The target is a 2OG-Fe(II) oxygenase from Betaproteobacteria.

Target sequence: MLKFEMIGIGVYVVRDFLSGEECEAQIAQAEALGFESAGIERGGEGVVDLRVRNNDRAIVQEDELAANLWKRVGPVLPERMMGRRLVGLNPRLRYYRYVPGQRFRWHADGPVSNSHGHRSILTFMIYLNDGYQGGGTRFRWTEVVPERGMALVFDHDQSHEGAEVISGTKYVLRSDVMSEGADD

Starting binder sequence: EYEKILRKFKILKKRTKNKKLKLYIADIINFLKEVAEKGRTAKLVLRIAGKEVLALELRGKNIKRI

Predicted structure:
């Protein structure tokens, strides 16, 4: 049974959220999509600031996968967080790949909105592998040690950093927890 | 025990000046109430600077320190 764990103030995890086989399938899917290096990205999200992010990214719209991940994580999460009702995951999935020397320096995430009037308030990520050196997720008062298949959930506004990978390759899947409230 | 733990978080919320931290504490309080009200099973592990300072296994209002 999946359990919601608070491992630091404002930092929540669900261990063993994906199996090893599910993680391997997700890495294979991400590699098949093709990662883009930060220095050559031309996506609609604007110019990448290499002082902040130099890792590789792949983006895909995956409505069915997002819905299935939500069916798995939604019952585990509180019904409400930050005063808003949690309603789903953003189907625009982002995969990140870090090779040695790559990092995602201190930043906060921004909200996204959809055509249904929902707004994201939480970052949702899954570590697709572990065993590399470095690559933890740092917050001001705690650090998350990556575990394959572990989901990490935190407030978009919380400043955080993807620590530099020293050896090995780090893969993560990222989405957002969508929400609704009276002042949308 | 549930009532004592809930009271400790409510006091901590009142003493906390940082707006964002106050919201996080409010979410903890609401989660504890939801677990109790719906009879859910959950785990609350609080780490500060990498050290575990609180570990609870929750089943409804039944709380076990771990």
């Amino acid at each position: 049974m999946l359990k919601f764990e608070m491992i630091g103030i404002g930092v929540y995890v669900v261990r063993d959220f994906l199996s090893g086989e599910e993680c391997e399938a997700q890495i294979a899917q991400a590699e098949a999509l093709g990662f883009e290096s930060a220095g050559i990205e031309r996506g609609g999200e604007g110019v990448v600031d290499l002082r902040v992010r130099n890792n590789d990214r792949a983006i895909v719209q995956e409505d069915e996968l997002a819905a299935n991940l939500w069916k798995r994580v939604g019952p585990v999460l509180p019904e409400r967080m930050m005063g808003r009702r949690l309603v789903g995951l953003n189907p625009r999935l982002r995969y990140y790949r870090y090779v040695p020397g790559q990092r995602f320096r201190w930043h906060a995430d921004g909200p996204v909105s959809n055509s249904h009037g929902h707004r994201s308030i939480l970052t949702f990520m899954i570590y697709l592998n572990d065993g590399y050196q470095g690559g933890g997720t740092r917050f001001r008062w705690t650090e998350v040690v990556p575990e394959r298949g572990m989901a990490l959930v935190f407030d978009h506004d919380q400043s955080h950093e993807g620590a530099e990978v020293i050896s090995g390759t780090k893969y993560v899947l990222r989405s957002d927890v969508m929400s609704e409230g009276a002042d949308d | 025990e549930y009532e004592k733990i809930l009271r400790k978080f409510k006091i901590l919320k009142k003493r906390t000046k940082n707006k964002k931290l106050k919201l996080y504490i409010a979410d903890i309080i609401n989660f504890l109430k939801e677990v109790a009200e719906k009879g859910r099973t959950a785990k609350l592990v609080l780490r500060i600077a990498g050290k575990e300072v609180l570990a609870l296994e929750l089943r409804g209002k039944n709380i076990k320190r771990i």

All structures and outcomes here were computed predictions, not laboratory measurements.

## Mutant 1

With Tyr24→Ile, predicted binding went down. In the binder's second helix, Tyr24 had rested against target Ile9, Gly10 and Met82 and hydrogen-bonded to Asp155. Isoleucine, shorter and nonpolar, could not supply that bond, which may explain why the mutant could not be placed reliably.

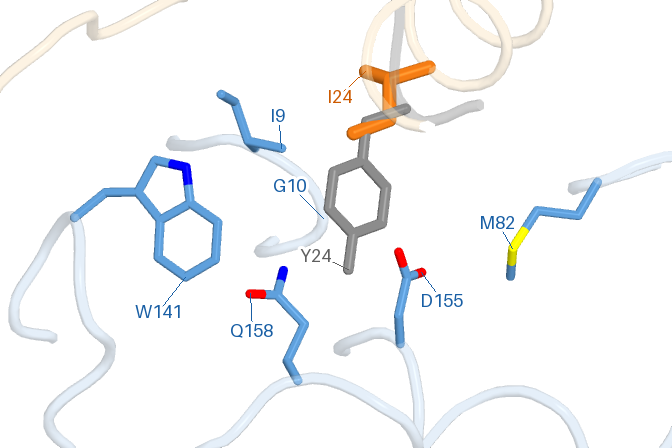
Tyr24→Ile near target Ile9, Met82 and Asp155, with the old side chain gray, the new one orange and target residues blue. Throughout, dashed lines are the polar contacts of just the one model drawn; the text counts only contacts that most of the models share.

## Mutant 2

Modelled engagement by the Tyr24→Asn + Ile28→Leu + Glu34→Phe + Ala49→Leu mutant waned. These positions had contacted target Asp155, Met6, Pro78 and Trp141, respectively. No dependable binding arrangement emerged, and no single substitution could be blamed.

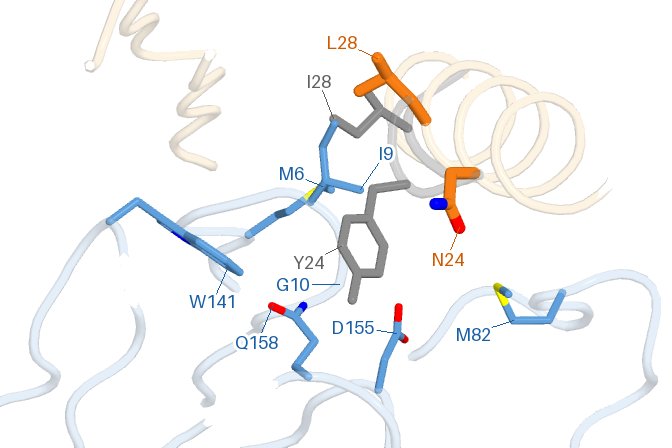
Tyr24→Asn + Ile28→Leu near target Met6, Ile9 and Asp155.

## Mutant 3

Glu34→His was predicted to favor binding and became the baseline. This helical glutamate had sat near target Glu79, a like charge. Histidine hydrogen-bonded to the backbone of target Pro75 and Val76 and nestled against Val76, Leu77 and Pro78. Better fit and less repulsion probably outweighed losing binder Lys38's salt bridge to Glu79.

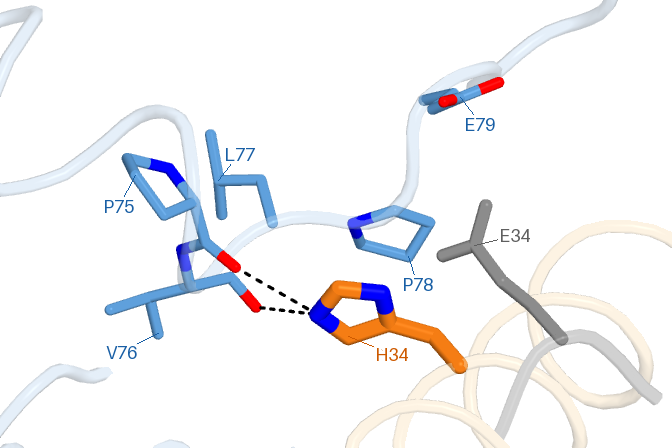
Glu34→His beside target Pro75 through Glu79.

## Mutant 4

Expected binding fell with Leu44→Phe, in the binder's first strand. Both side chains touched target Met6, but binder His34 and Lys43 lost hydrogen bonds to the target backbone, suggesting that the larger ring disturbed its surroundings.

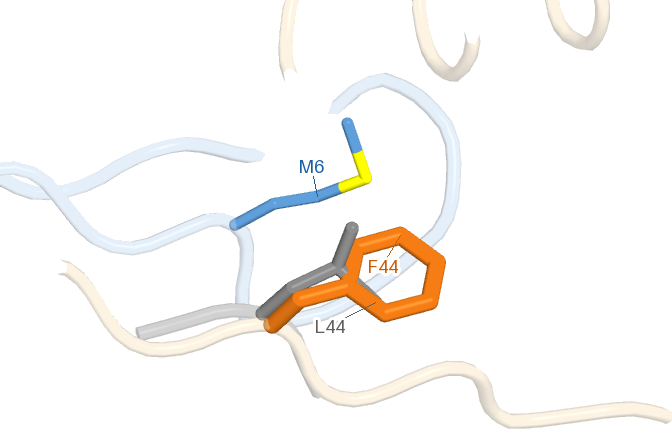
Leu44→Phe beside target Met6.

## Mutant 5

Ile28→Phe + Lys43→Arg + Leu46→Lys weakened predicted engagement. Phe28 still met target Met6, and Arg43 added a salt bridge to target Glu5, but Lys46 made no lasting contact. Binder Val45 and Arg47 lost hydrogen bonds to the backbone of target Gly8 and Ile7, so looser strand pairing may have outweighed the new bridge.

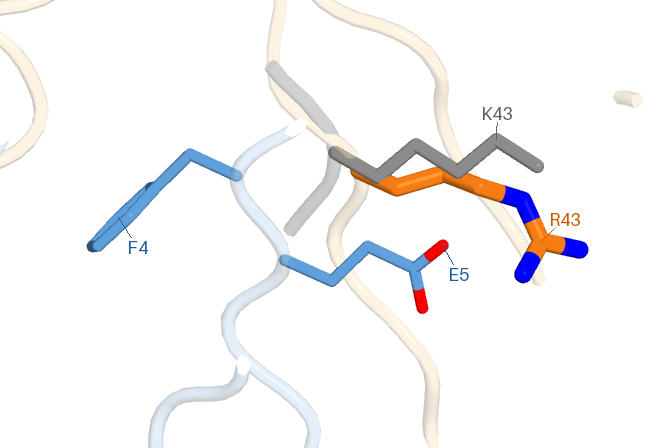
Lys43→Arg near target Phe4 and Glu5.

## Mutant 6

Arg40→Phe appeared favorable to modelled binding and was carried forward. In this binder loop, arginine's hydrogen bond to the backbone of target Pro75 gave way to nonpolar contact with Val76. Covering that hydrophobic side chain was probably worth more.

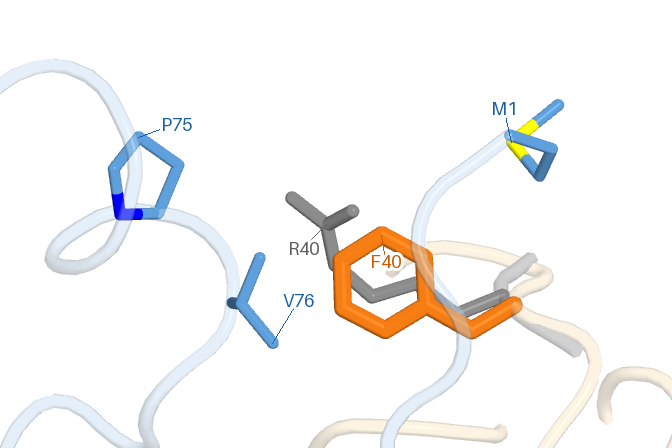
Arg40→Phe near target Pro75 and Val76.

## Mutant 7

With Lys43→Tyr, predicted binding dropped sharply. Tyrosine kept the backbone pairing with target Phe4 and Met6 and the contact with Glu5, while binder Tyr24 lost a hydrogen bond to target Gln158. Removing positive charge beside Glu5 may have mattered, but the contacts hardly explained so large a decline.

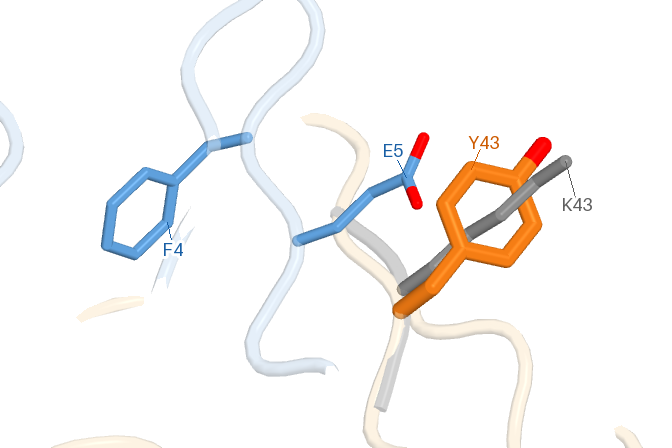
Lys43→Tyr near target Phe4 and Glu5.

## Mutant 8

Computed engagement by the Ile28→Ala + His34→Glu + Leu44→Phe + Leu56→Gly mutant waned greatly, and its position on the target became uncertain. Plausible causes included reversing the helpful histidine substitution, shrinking a side chain facing target Met6, and putting flexible glycine in the binder's second strand.

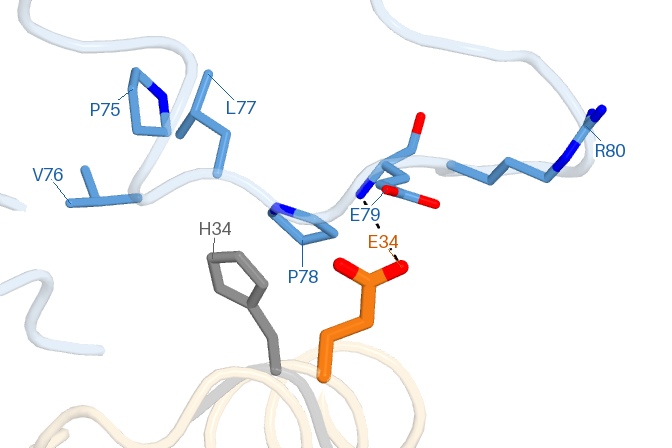
His34→Glu beside target Pro75 through Arg80.

## Mutant 9

Lys43→Arg + Leu44→Phe + Arg47→Asn seemed favorable to predicted binding and became the baseline. Arg43 preserved the strand pairing, Phe44 reached target Phe4 as well as Met6, and Asn47 kept the hydrogen bond to target Ile7's backbone while adding contact with Trp141. Leu44→Phe had fared worse alone on an earlier baseline, so its value apparently depended on context, and credit belonged to the set.

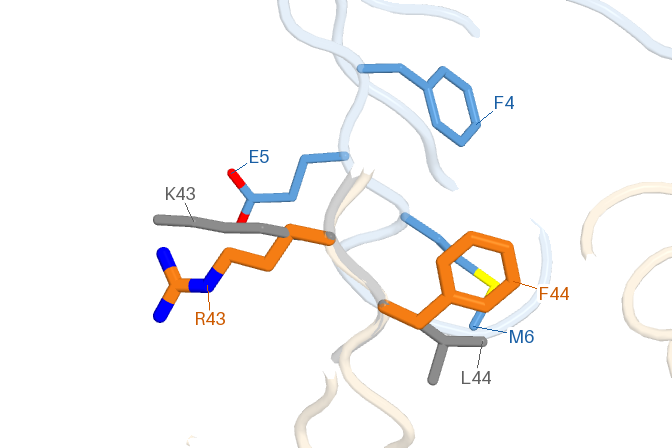
Lys43→Arg + Leu44→Phe along target Phe4, Glu5 and Met6.

## Mutant 10

Expected binding rose with Leu58→Gln, which was kept. Neither side chain, on the binder's second strand, consistently touched the target, so the contacts left the gain unexplained.

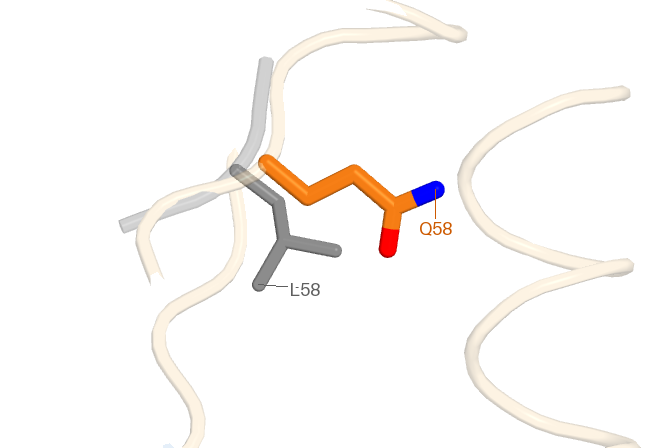
Leu58→Gln, with no target residue close enough to draw.

## Mutant 11

Lys19→Ala + Arg43→Ile + Phe44→Met + Val45→Trp greatly reduced modelled engagement, leaving no trustworthy placement. Binder Lys19 had made no regular target contact, but positions 43 to 45 had lain along target Phe4 through Gly8. Changing their charge and bulk together may have disrupted the strand pairing.

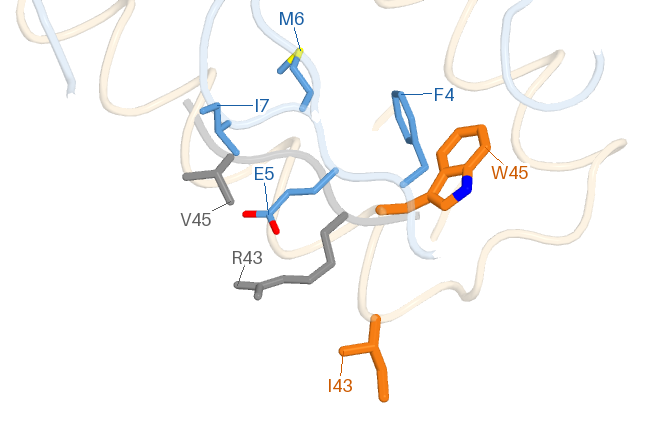
Arg43→Ile + Val45→Trp, laid onto the earlier design's pose beside target Phe4 through Ile7.

## Mutant 12

Lys10→Glu + Ile28→Thr + Ala55→Lys seemed inconsequential for predicted binding and was not kept. Binder positions 10 and 55 stayed out of the interface, and threonine, branched like isoleucine, maintained contact with target Met6.

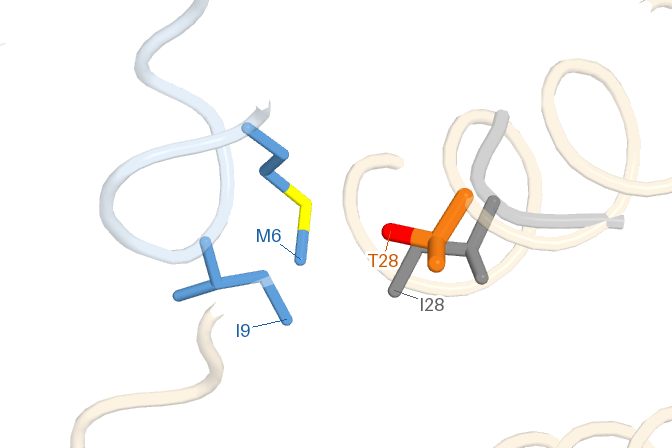
Ile28→Thr near target Met6 and Ile9.

## Mutant 13

With Ala42→Leu, computed binding went down. This strand position still touched target Phe4, but binder Phe40 and Phe44 no longer did. Leucine probably crowded out the neighboring rings, a loss that new contacts elsewhere did not repay.

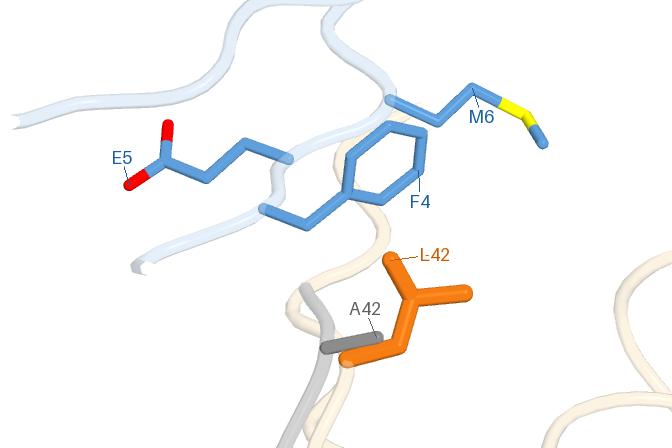
Ala42→Leu near target Phe4, Glu5 and Met6.

## Mutant 14

Predicted engagement persisted roughly unchanged with Phe31→Leu, and the baseline stayed. From the second helix, leucine still reached target Phe4, Tyr12 and Pro78, though not Leu77 or Met81. This hydrophobic patch apparently did not require an aromatic ring.

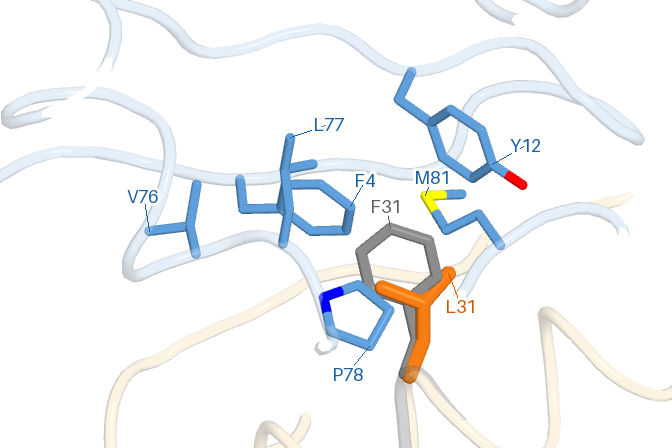
Phe31→Leu among target Phe4, Tyr12, Leu77, Pro78 and Met81.

## Mutant 15

Lys8→Arg appeared neutral for modelled binding and was set aside. It preserved the charge at a first-helix position without sustained target contact. Binder Asn47 lost its hydrogen bond to target Ile7, at no evident cost.

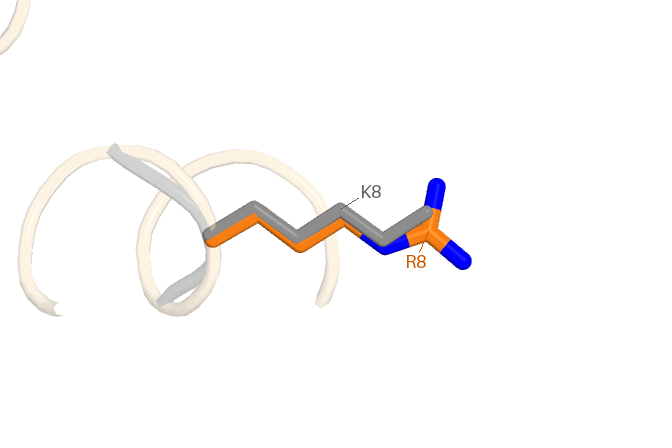
Lys8→Arg, with no target residue close enough to draw.

## Mutant 16

Predicted binding went up with Lys20→Met + Tyr24→Arg + Ile28→Thr + Leu46→Val, which became the baseline. Met20 gave up lysine's salt bridges to target Asp155 and Asp157 but still touched Asp157. Arg24 formed its own salt bridge to Asp155 and lay against target Gly10, Met82 and Gln158. Thr28 and Val46 retained contact with target Met6 and Ile9, respectively, and binder Ile25 now met Ile9. Like tyrosine, and unlike isoleucine or asparagine, arginine offered a long side chain with a hydrogen-bond donor, which may suit position 24, although its contribution was not isolated.

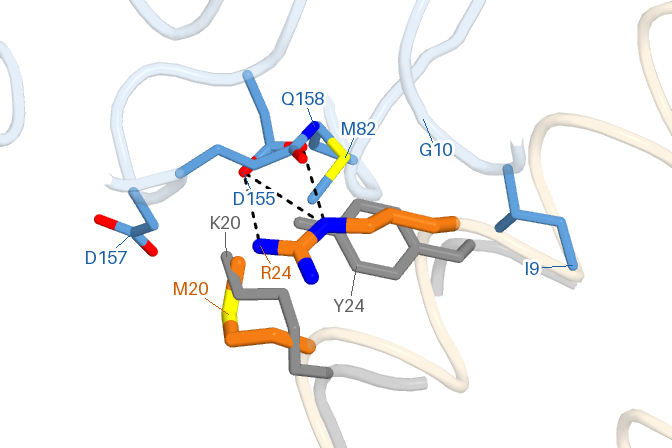
Tyr24→Arg + Lys20→Met near target Met82, Asp155, Asp157 and Gln158.

## Mutant 17

Expected engagement held about level with Leu12→Val, which was not adopted. In the first helix, leucine had only grazed target Ile9, and valine had no persistent contact. Binder Arg24 replaced Ile25 against Ile9, apparently an even exchange.

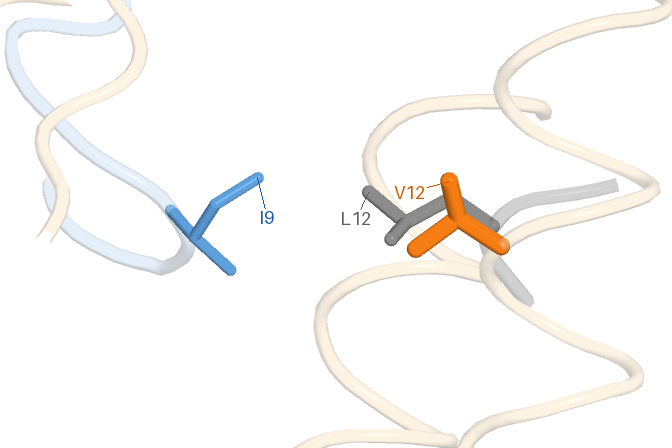
Leu12→Val near target Ile9.

## The final design and the target's preferences

Mutant 16 was the best overall, with a confidently modelled interface and far better predicted binding than the starting design.

Final binder sequence: EYEKILRKFKILKKRTKNKMLKLRIADTINFLKHVAEKGFTARFVVNIAGKEVLALEQRGKNIKRI

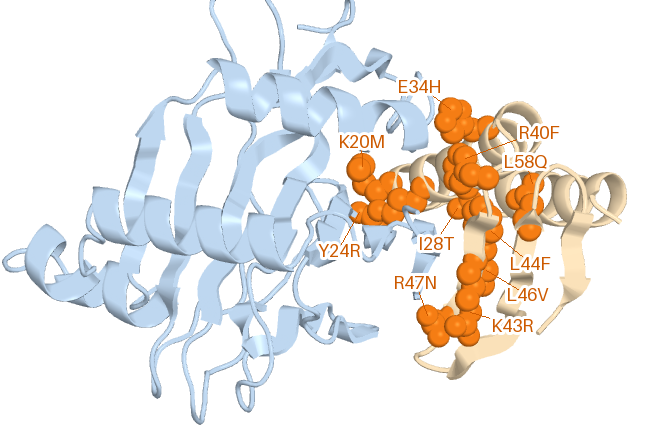
The final complex, with the target pale blue, the binder pale orange and side chains that differ from the start as orange spheres.

The predictions favored a binder whose first strand paired with target Phe4 through Gly8. Along it, they preferred small alanine at 42, lysine or arginine at 43 beside target Glu5, and nonpolar residues at 44 to 46. Phenylalanine at 44 succeeded only alongside Arg43 and Asn47. In the preceding loop, Phe40 suited target Val76.

On the second helix, they favored tyrosine or arginine at 24 to reach target Asp155, isoleucine or threonine at 28 against Met6, phenylalanine or leucine at 31 on the hydrophobic patch, and histidine at 34 to bond with the backbone of Pro75 through Leu77. Binder Asp27, never varied, hydrogen-bonded to the backbone of target Met82.

The predictions argued against shorter side chains at 24, negative charge at 34, extra bulk at 42, tyrosine at 43, and combinations that loosened the strand pairing.